Designing a minibinder against a DsbA family protein

A cysteine sits at this binding site, followed along the chain by a proline and an isoleucine. It belongs to our target, a DsbA family protein from Streptomycetaceae, and our binder is a 66-residue minibinder built largely of strands.

Here is the target: MAVRITAAATAATTAAAVLVMLSLTACDPLSSVTTDSDAKATPSSTASATGGPALSDPAVLASIPAKMGSDGTTIIVGQESAKNTVQVYEDLRCPICKSFESASGATLAALAKSGKVKIEYTLASFLDGNLGGGGSKRAANALRASVEQGKFVPYHEALYANQPEESNDGFTADFLLSIAGKVDGLRTTAFETAVKKGTYDSFVQASEKAFLNSGASGTPYVKINGKAVSGDDAAKLHDATQFAALLKEYGVS

And here is the starting binder: DEFAGHILVSFTGTVLDEDDEPVPRARLALVDADDDVLAFFFSDNNGEFFYQYYLKPGQKVAIEAI

Predicted starting complex, target first:
């Protein structure tokens, strides 16, 4: 079956337009070609050092409650009664998810801690099928296990901060336990058993199915108060100041 | 920083079959000049896609159905 792909590529930042050569191919011989962005500029990256009050501290992050959602496919962070909902679909092997969490995770954590937002995490693992290995599934199982220890939020942050190279399948049981050792009180016998045995593999499968049924093109996929962040707004996920403004625009105050 | 010197690039488009009908949930790969896969993504229910990835200035890439 021949398919045609029409595509365009644009720089997602206003600071620079960069020539990116896009070639379009399909598994069959027919493909569509689009123009690339034509401009020259040096991209700027902004490392945010303006964290909120102590939200890099694992003990402060652990004070933010997390629990299984009643649907069996999500982990809910913050107060379930919060007025605003941010839905986050992530694969732990995805480097763009790491970019989102590095830029904007502290903003979400602060809003969850204050009671303004509940965050609903759906943990995808489709990259294991595409790249081989099982690291996304193992990381999702370990994150689910951390809920039982009251340590989901600091462990989720620590796993992304220490994310292995995507192609290397580096979320091994040993690696997951090593990172858990950085989170006080997480690495109990129950937690280690759950990581080694895959205790929550049924959750991992259900969460992956929920991602696949979400209609998302990939990860990260973010909805704010039921509205998907897409188009020009998607780049704002990767900048703390722009993300805070986006949340207000989508009704979070 | 693993993305130092990179820019965030948005990829948009559509996947169509031989009859110009949209192909929903098509599996797509972003591929570099060495045919190494950089990212995986999907078309949506309308056969359209939106995905972002960090690329170096001047990097050549392709989008392939897999």
């Amino acid at each position: 079956m021949a398919v045609r792909i029409t595509a365009a590529a644009t720089a997602a930042t206003t600071a620079a337009a960069v020539l990116v050569m896009l070639s379009l191919t399909a598994c069959d011989p027919l493909s569509s070609v689009t123009t690339d962005s034509d401009a020259k500029a040096t991209p700027s990256s902004t490392a945010s050092a303006t964290g909120g009050p102590a939200l890099s501290d694992p003990a402060v992050l652990a004070s933010i409650p997390a629990k299984m959602g009643s649907d069996g496919t999500t982990i809910i962070v913050g107060q379930e009664s919060a007025k605003n909902t941010v839905q986050v679909y992530e694969d732990l092997r995805c480097p763009i998810c790491k970019s989102f969490e590095s830029a904007s995770g502290a903003t979400l954590a602060a809003l969850a801690k204050s009671g303004k937002v509940k965050i609903e995490y759906t943990l995808a693992s489709f990259l294991d099928g595409n790249l081989g290995g099982g690291g996304s599934k193992r990381a999702a199982n370990a994150l689910r296990a951390s809920v039982e220890q009251g340590k989901f939020v600091p462990y989720h942050e620590a796993l992304y901060a220490n994310q292995p190279e995507e192609s290397n399948d580096g979320f091994t049981a040993d690696f997951l336990l090593s990172i858990a050792g950085k989170v006080d009180g997480l690495r109990t016998t129950a937690f280690e058993t759950a990581v080694k045995k895959g205790t929550y593999d049924s959750f991992v499968q259900a969460s992956e199915k929920a991602f696949l049924n979400s209609g998302a093109s990939g990860t990260p996929y973010v909805k704010i108060n039921g509205k998907a962040v897409s188009g020009d707004d998607a780049a704002k996920l990767h900048d703390a100041t722009q993300f805070a403004a986006l949340l207000k625009e989508y009704g979070v105050s | 920083d693993e993305f130092a010197g990179h820019i965030l690039v948005s990829f948009t488009g559509t996947v169509l079959d031989e009859d110009d009908e949209p192909v929903p949930r098509a599996r797509l790969a972003l591929v570099d000049a060495d045919d190494d896969v950089l990212a995986f993504f999907f078309s949506d229910n309308n056969g359209e896609f939106f995905y972002q990835y960090y690329l170096k200035p001047g990097q050549k890439v392709a989008i392939e159905a897999i």

Every structure and outcome you will meet is computed, judged at a modelled interface rather than measured. Each design makes a few swaps, or just one, in the best binder so far, which I call the incumbent. The swapped residues are always the binder's.

1. We begin with tyrosine in place of Ser10, alanine in place of Glu18 and threonine in place of Tyr51. Ser10 pairs backbones with target Thr10, Glu18 rests on target Ala2, and Tyr51 lies on target Gly218 while hydrogen-bonding to the backbone of Thr219. This binder is predicted to be far looser than the incumbent. The new Tyr10 keeps the pairing and reaches target Ala234, but Ala18 only grazes the target and Thr51 makes no steady contact. Losing the ring at 51 is a plausible cause, though not isolated here.

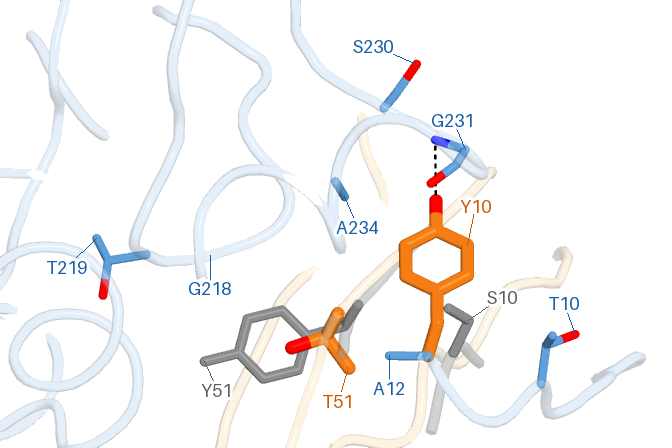
Tyrosine in place of Ser10 and threonine in place of Tyr51, with old side chains gray, new ones orange and target residues, including Thr10, Gly218, Thr219 and Ala234, blue. Throughout, dashed lines are the polar contacts of just the one model drawn; the text follows the consensus of the predictions, so the two can differ.

2. Now take tyrosine in place of Phe11, isoleucine in place of Thr12 and glutamine in place of Tyr54. On the target, Phe11 touches Ala9 and Leu22, Thr12 pairs with Ala8, and Tyr54 covers Ile96 and Ser99, hydrogen-bonding to the serine. The computed verdict is strongly destabilizing for binding. No reliable complex emerges, so any of these swaps could be responsible.

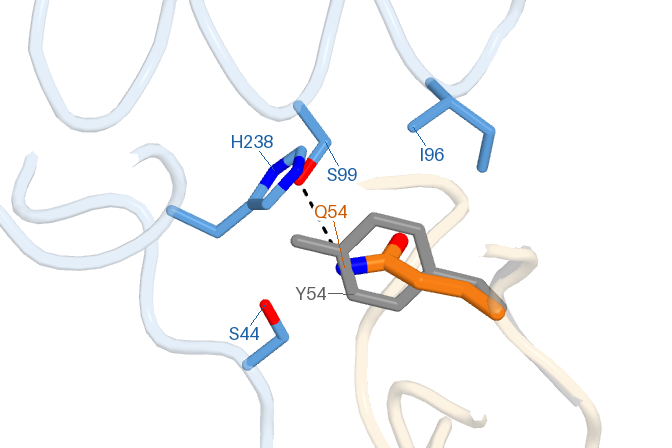
Glutamine in place of Tyr54, with target Ile96 and Ser99.

3. Here we have aspartate in place of Leu38, which brushes target Glu166, and serine in place of Lys60, which leans on target Met21. Introduced into the incumbent, they produce a predicted loss in binding. Ser60 finds a hydrogen bond to target Thr34, while Asp38 stays near Glu166. Bringing acids together may cost something, as may giving up the lysine's long nonpolar stem.

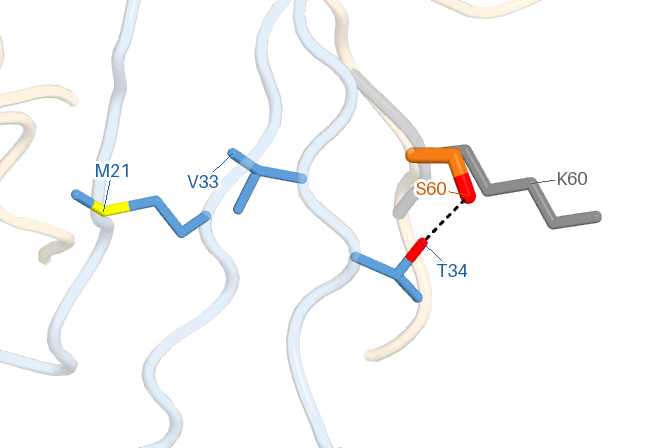
Serine in place of Lys60, with target Met21, Val33 and Thr34.

4. Consider arginine in place of Tyr51, the residue against target Gly218 and Thr219. Set against the incumbent, its modelled binding is far inferior. Arginine still bonds to the Thr219 backbone, but the packing on Gly218 goes, as do binder Leu8's contact with target Ala235 and binder Phe42's with target Phe211. A glycine leaves backbone exposed for a flat ring to lie on, and I infer that the hydrogen bond alone is not enough.

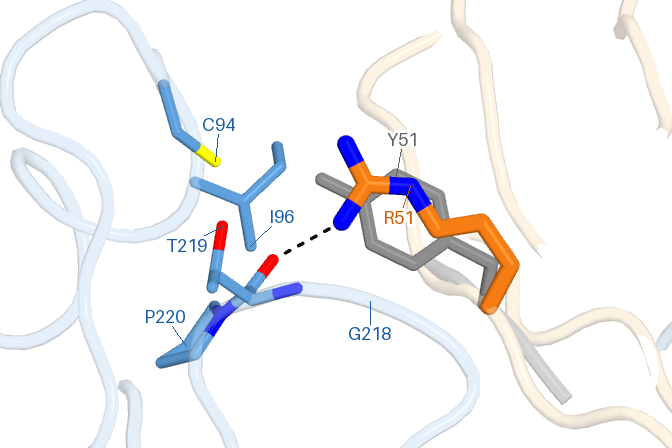
Arginine in place of Tyr51, with target Cys94, Ile96, Gly218 and Thr219.

5. This design has valine in place of Leu8, lysine in place of Tyr53 and glutamine in place of Lys60. Leu8 pairs with target Ala12 and nestles against Ala235 and His238; Tyr53 sits on target Ile96, and Lys60 on target Met21. The prediction is a much looser binder, with no trustworthy placement on the target. Shortening the leucine or putting a charge beside the isoleucine could each weaken hydrophobic packing.

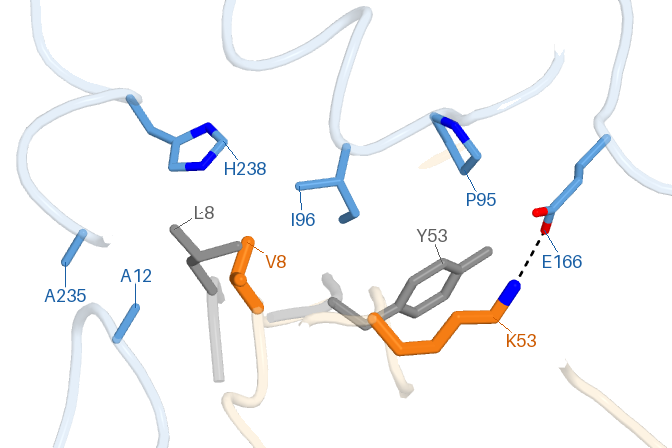
Valine in place of Leu8 and lysine in place of Tyr53, with target Ala12, Ile96, Ala235 and His238.

6. Next come serine in place of Gly13, lightly touching target Thr6 and Ala7, and tyrosine in place of Phe41, lightly touching target Ser217. The verdict is a large predicted destabilization, and the complex cannot be placed with confidence. Such faint contacts do not explain it. Perhaps the binder's own fold has little room for the added atoms.

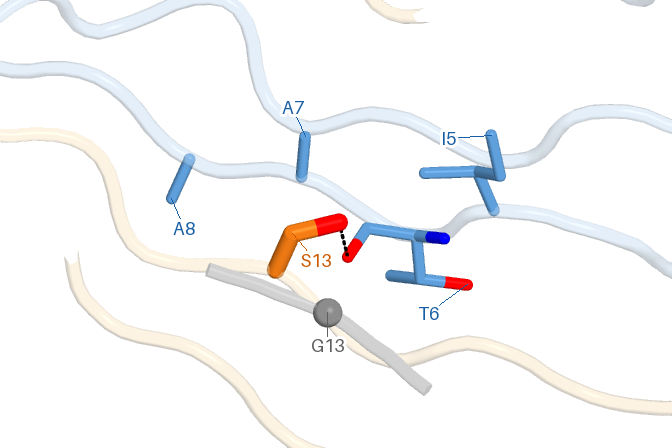
Serine in place of Gly13, with target Ile5 through Ala8.

7. We turn to tyrosine in place of Leu16, phenylalanine in place of Glu18 and lysine in place of Arg25. Leu16 pairs with target Arg4, Glu18 touches target Ala2, and Arg25 bonds to the backbone of target Gly215 and Ala216. Together they bring an expected loss in binding. Tyr16 adds packing on target Arg4 and Thr6, but Phe18 only skims Ala2, and Lys25 drops the backbone bonds. Lysine keeps the charge yet lacks arginine's broad array of donors, which may matter here.

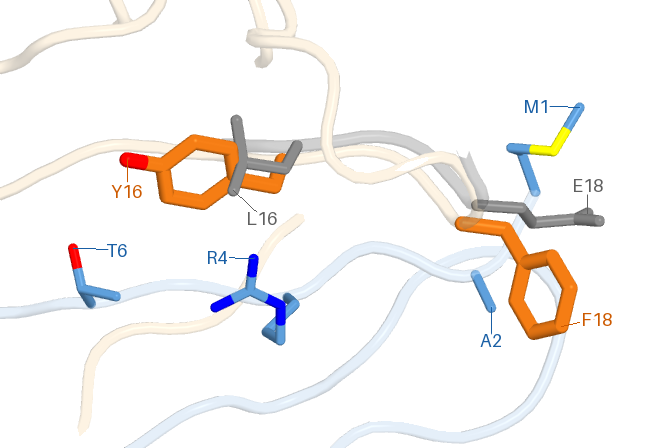
Tyrosine in place of Leu16 and phenylalanine in place of Glu18, with target Ala2, Arg4 and Thr6.

8. What about tryptophan in place of Tyr53, which rests on target Ile96? Compared with the incumbent, its computed binding is about the same, and the incumbent stays. The larger ring covers target Pro95 too, while binder Ile63 loses target Leu22. Either aromatic seems to suit this nonpolar patch.

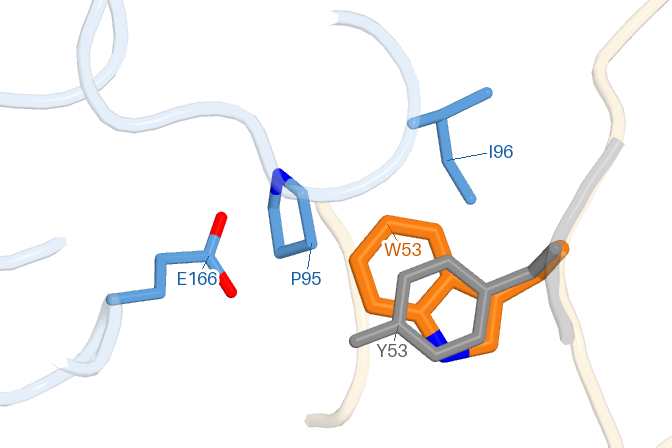
Tryptophan in place of Tyr53, with target Pro95 and Ile96.

9. Now we put tyrosine in place of Thr14 and alanine in place of Leu55. Thr14 bonds to target Thr6 through both backbone and side chain, and Leu55 meets target Val20. This binder is likely far looser, since the model offers no dependable complex. A bulky ring might disturb the strand pairing, or the alanine might leave a gap.

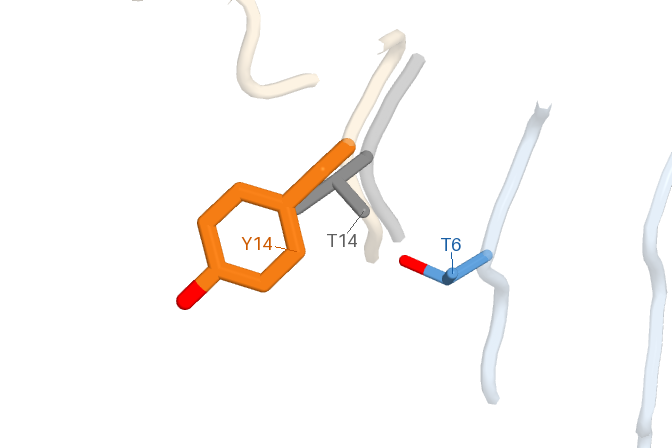
Tyrosine in place of Thr14, with target Thr6.

10. Take glutamine in place of Phe49, whose ring lies against target Ile5. The predicted verdict is stabilizing for binding, and this becomes the incumbent. Gln49 only brushes target Ala7 and Ser217, and binder Ile63 loses target Leu22, so the contacts do not account for the gain.

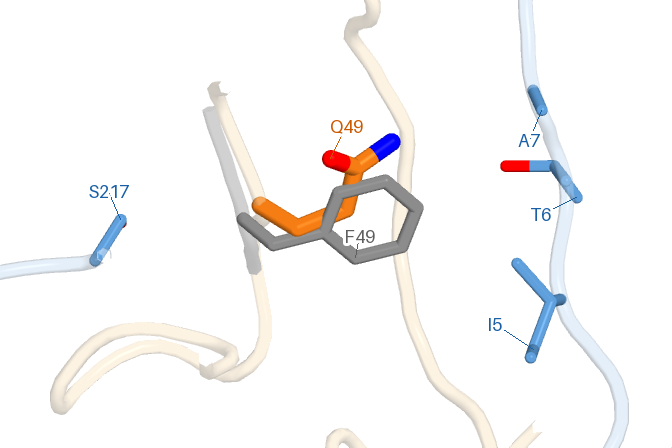
Glutamine in place of Phe49, with target Ile5, Thr6, Ala7 and Ser217.

11. With Gln49 carried along, we try isoleucine in place of Asp1, lysine in place of Val15 and phenylalanine in place of Val61. Asp1 grazes target Ser45 and Ala47, Val15 fits against target Val3 and Ile5, and Val61 now has no steady partner. The swaps produce a large predicted loss in binding, leaving no credible arrangement. A charge among those nonpolar neighbours is one suspect, and the extra bulk at 61 another.

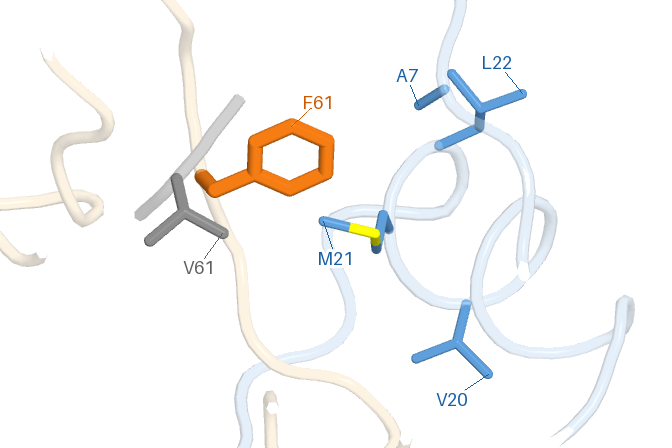
Phenylalanine in place of Val61, with target Val20, Met21 and Leu22.

12. Here are glutamine in place of Glu2, serine in place of Thr12 and serine in place of Thr14. Glu2, salt-bridged to target Lys98 at the start, now lies near target Glu165, and the threonines pair with target Ala8 and Thr6. Against the incumbent, modelled binding is superior, so all three carry forward. The serines preserve the pairing and Gln2 removes a meeting of like charges. Binder Ile7 also gains target Ala41, and binder Gln49 bonds to the backbone of target Thr6. Relief of repulsion may help, but no swap is tested alone.

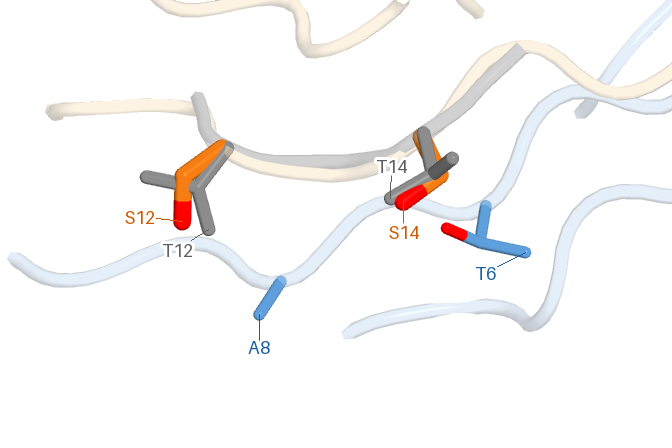
Serine in place of Thr12 and of Thr14, with target Ala8 and Thr6.

13. Consider valine in place of Ile7, which contacts target Ala41 and Pro43, with methionine in place of Leu55, now without a steady contact. The binder is predicted to be looser than the incumbent. Val7 keeps Ala41 and trades Pro43 for target Val18, and Met55 reaches target Val20. These contacts offer no clear reason for the decline.

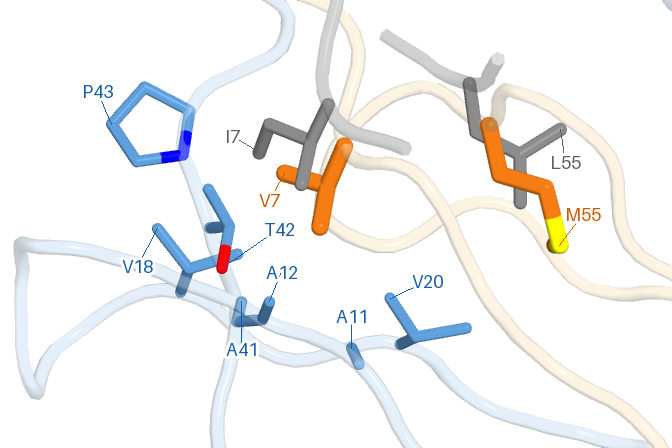
Valine in place of Ile7 and methionine in place of Leu55, with target Val18, Val20, Ala41 and Pro43.

14. This design has phenylalanine in place of Gln49, restoring the starting residue, and valine in place of Gln52. Gln49 bonds to the backbone of target Thr6, and Gln52 touches target Ala234. The computed verdict is stabilizing, and both swaps enter the incumbent. Phe49 returns to target Ile5, while Val52 settles against target Ala234, Ala235 and His238. A compact hydrophobic group plausibly suits that helix face. Since removing Phe49 helped earlier, valine is the tempting explanation, but the swaps arrive together in a changed binder.

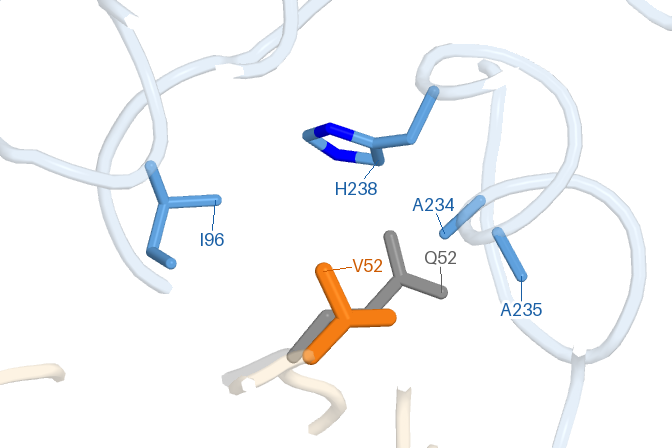
Valine in place of Gln52, with target Ala234, Ala235 and His238.

15. Next are serine in place of Phe41, which skims target Ser217 and Gly218, and valine in place of Tyr53, on target Ile96. Introduced into the incumbent, they produce a large loss in expected binding. Val53 scarcely reaches Ile96, Ser41 just brushes Ser217, and binder Arg25 loses its bond to target Ala216. Position 53 may need a ring's reach, and Phe41 may support the binder's fold.

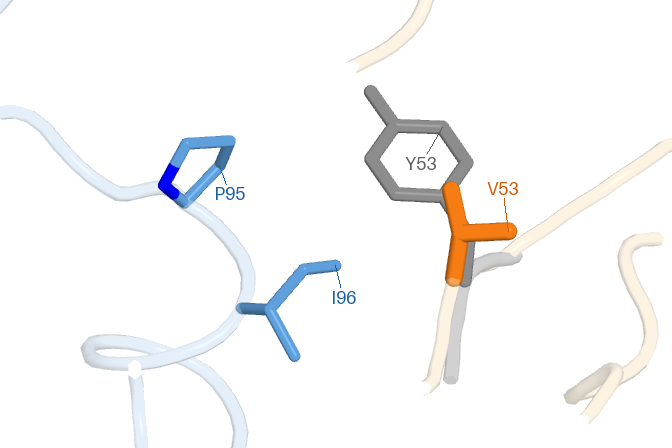
Valine in place of Tyr53, with target Pro95 and Ile96.

16. Now put phenylalanine in place of Ala62, which lightly touches target Leu22 and Ser31. Set beside the incumbent, this design is essentially indistinguishable in predicted binding and is not kept. The ring only grazes Ser31, and binder Ile63 loses target Leu22. The added bulk apparently finds nothing to fill.

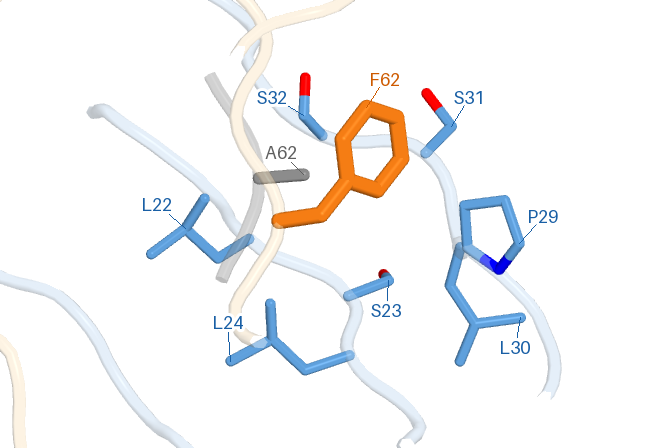
Phenylalanine in place of Ala62, with target Leu22 and Ser31.

17. We try glutamine in place of Ile7, by now only brushing target Ala11, Thr13, Thr35 and Ser37. This binder is likely on par with the incumbent, which stays. Gln7 holds no steady contact, suggesting that this side chain contributes little in the present arrangement.

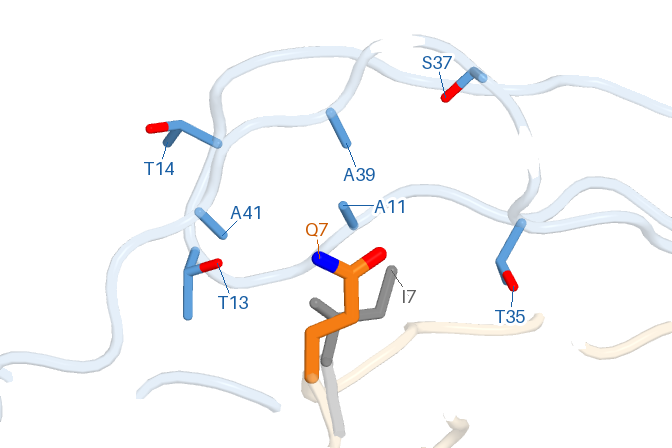
Glutamine in place of Ile7, with target Ala11, Thr13, Thr35 and Ser37.

So the best is design 14, predicted to bind far better than the start, with a confidently modelled interface. It carries Gln2, Ser12, Ser14 and Val52, and position 49 is phenylalanine again.

Its sequence is: DQFAGHILVSFSGSVLDEDDEPVPRARLALVDADDDVLAFFFSDNNGEFFYVYYLKPGQKVAIEAI

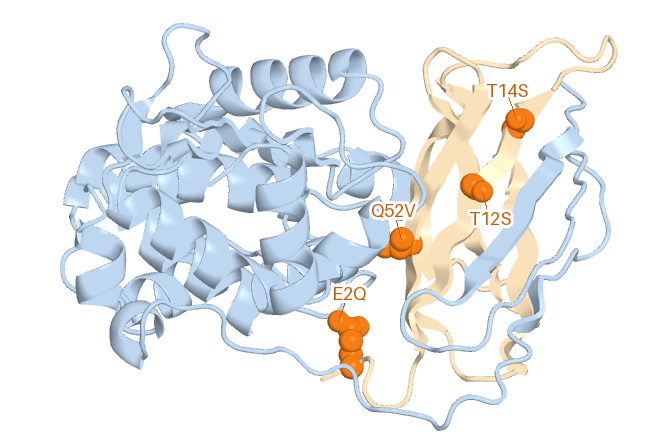
The whole final complex, with the target pale blue, the binder pale orange and side chains that differ from the start as orange spheres.

What does this target want? The predictions favor a binder strand whose even positions from 8 to 16 pair backbones with the target's stretch from Ala12 back to Arg4. Small serines serve at 12 and 14, and nonpolar Phe11 and Val15 pack alongside. Binder residues 58 and 61 add backbone pairing with target Thr35 and Val33.

They also favor aromatic rings around the cysteine. The clearest case is binder Tyr51, lying on target Gly218 and bonding to Thr219. Tyrosine or tryptophan at 53 covers target Ile96, with binder Tyr54 beside it. Less directly, they favor binder Leu8 and Val52 against target Ala235 and His238, Arg25 against the backbone of target Gly215 and Ala216, and a neutral residue at 2. Binder Phe40, on target Leu127 and Leu131, and Phe42, on target Phe126 and Phe211, persist but are never tested.

The predictions argue against giving up the ring at 51. More tentatively, because those swaps come in groups, they warn against charges at nonpolar contacts, acids near the target's glutamates, added bulk at 12 to 14, and changes to Phe41. Extra bulk at 62 and a polar residue at 7 bring no predicted benefit.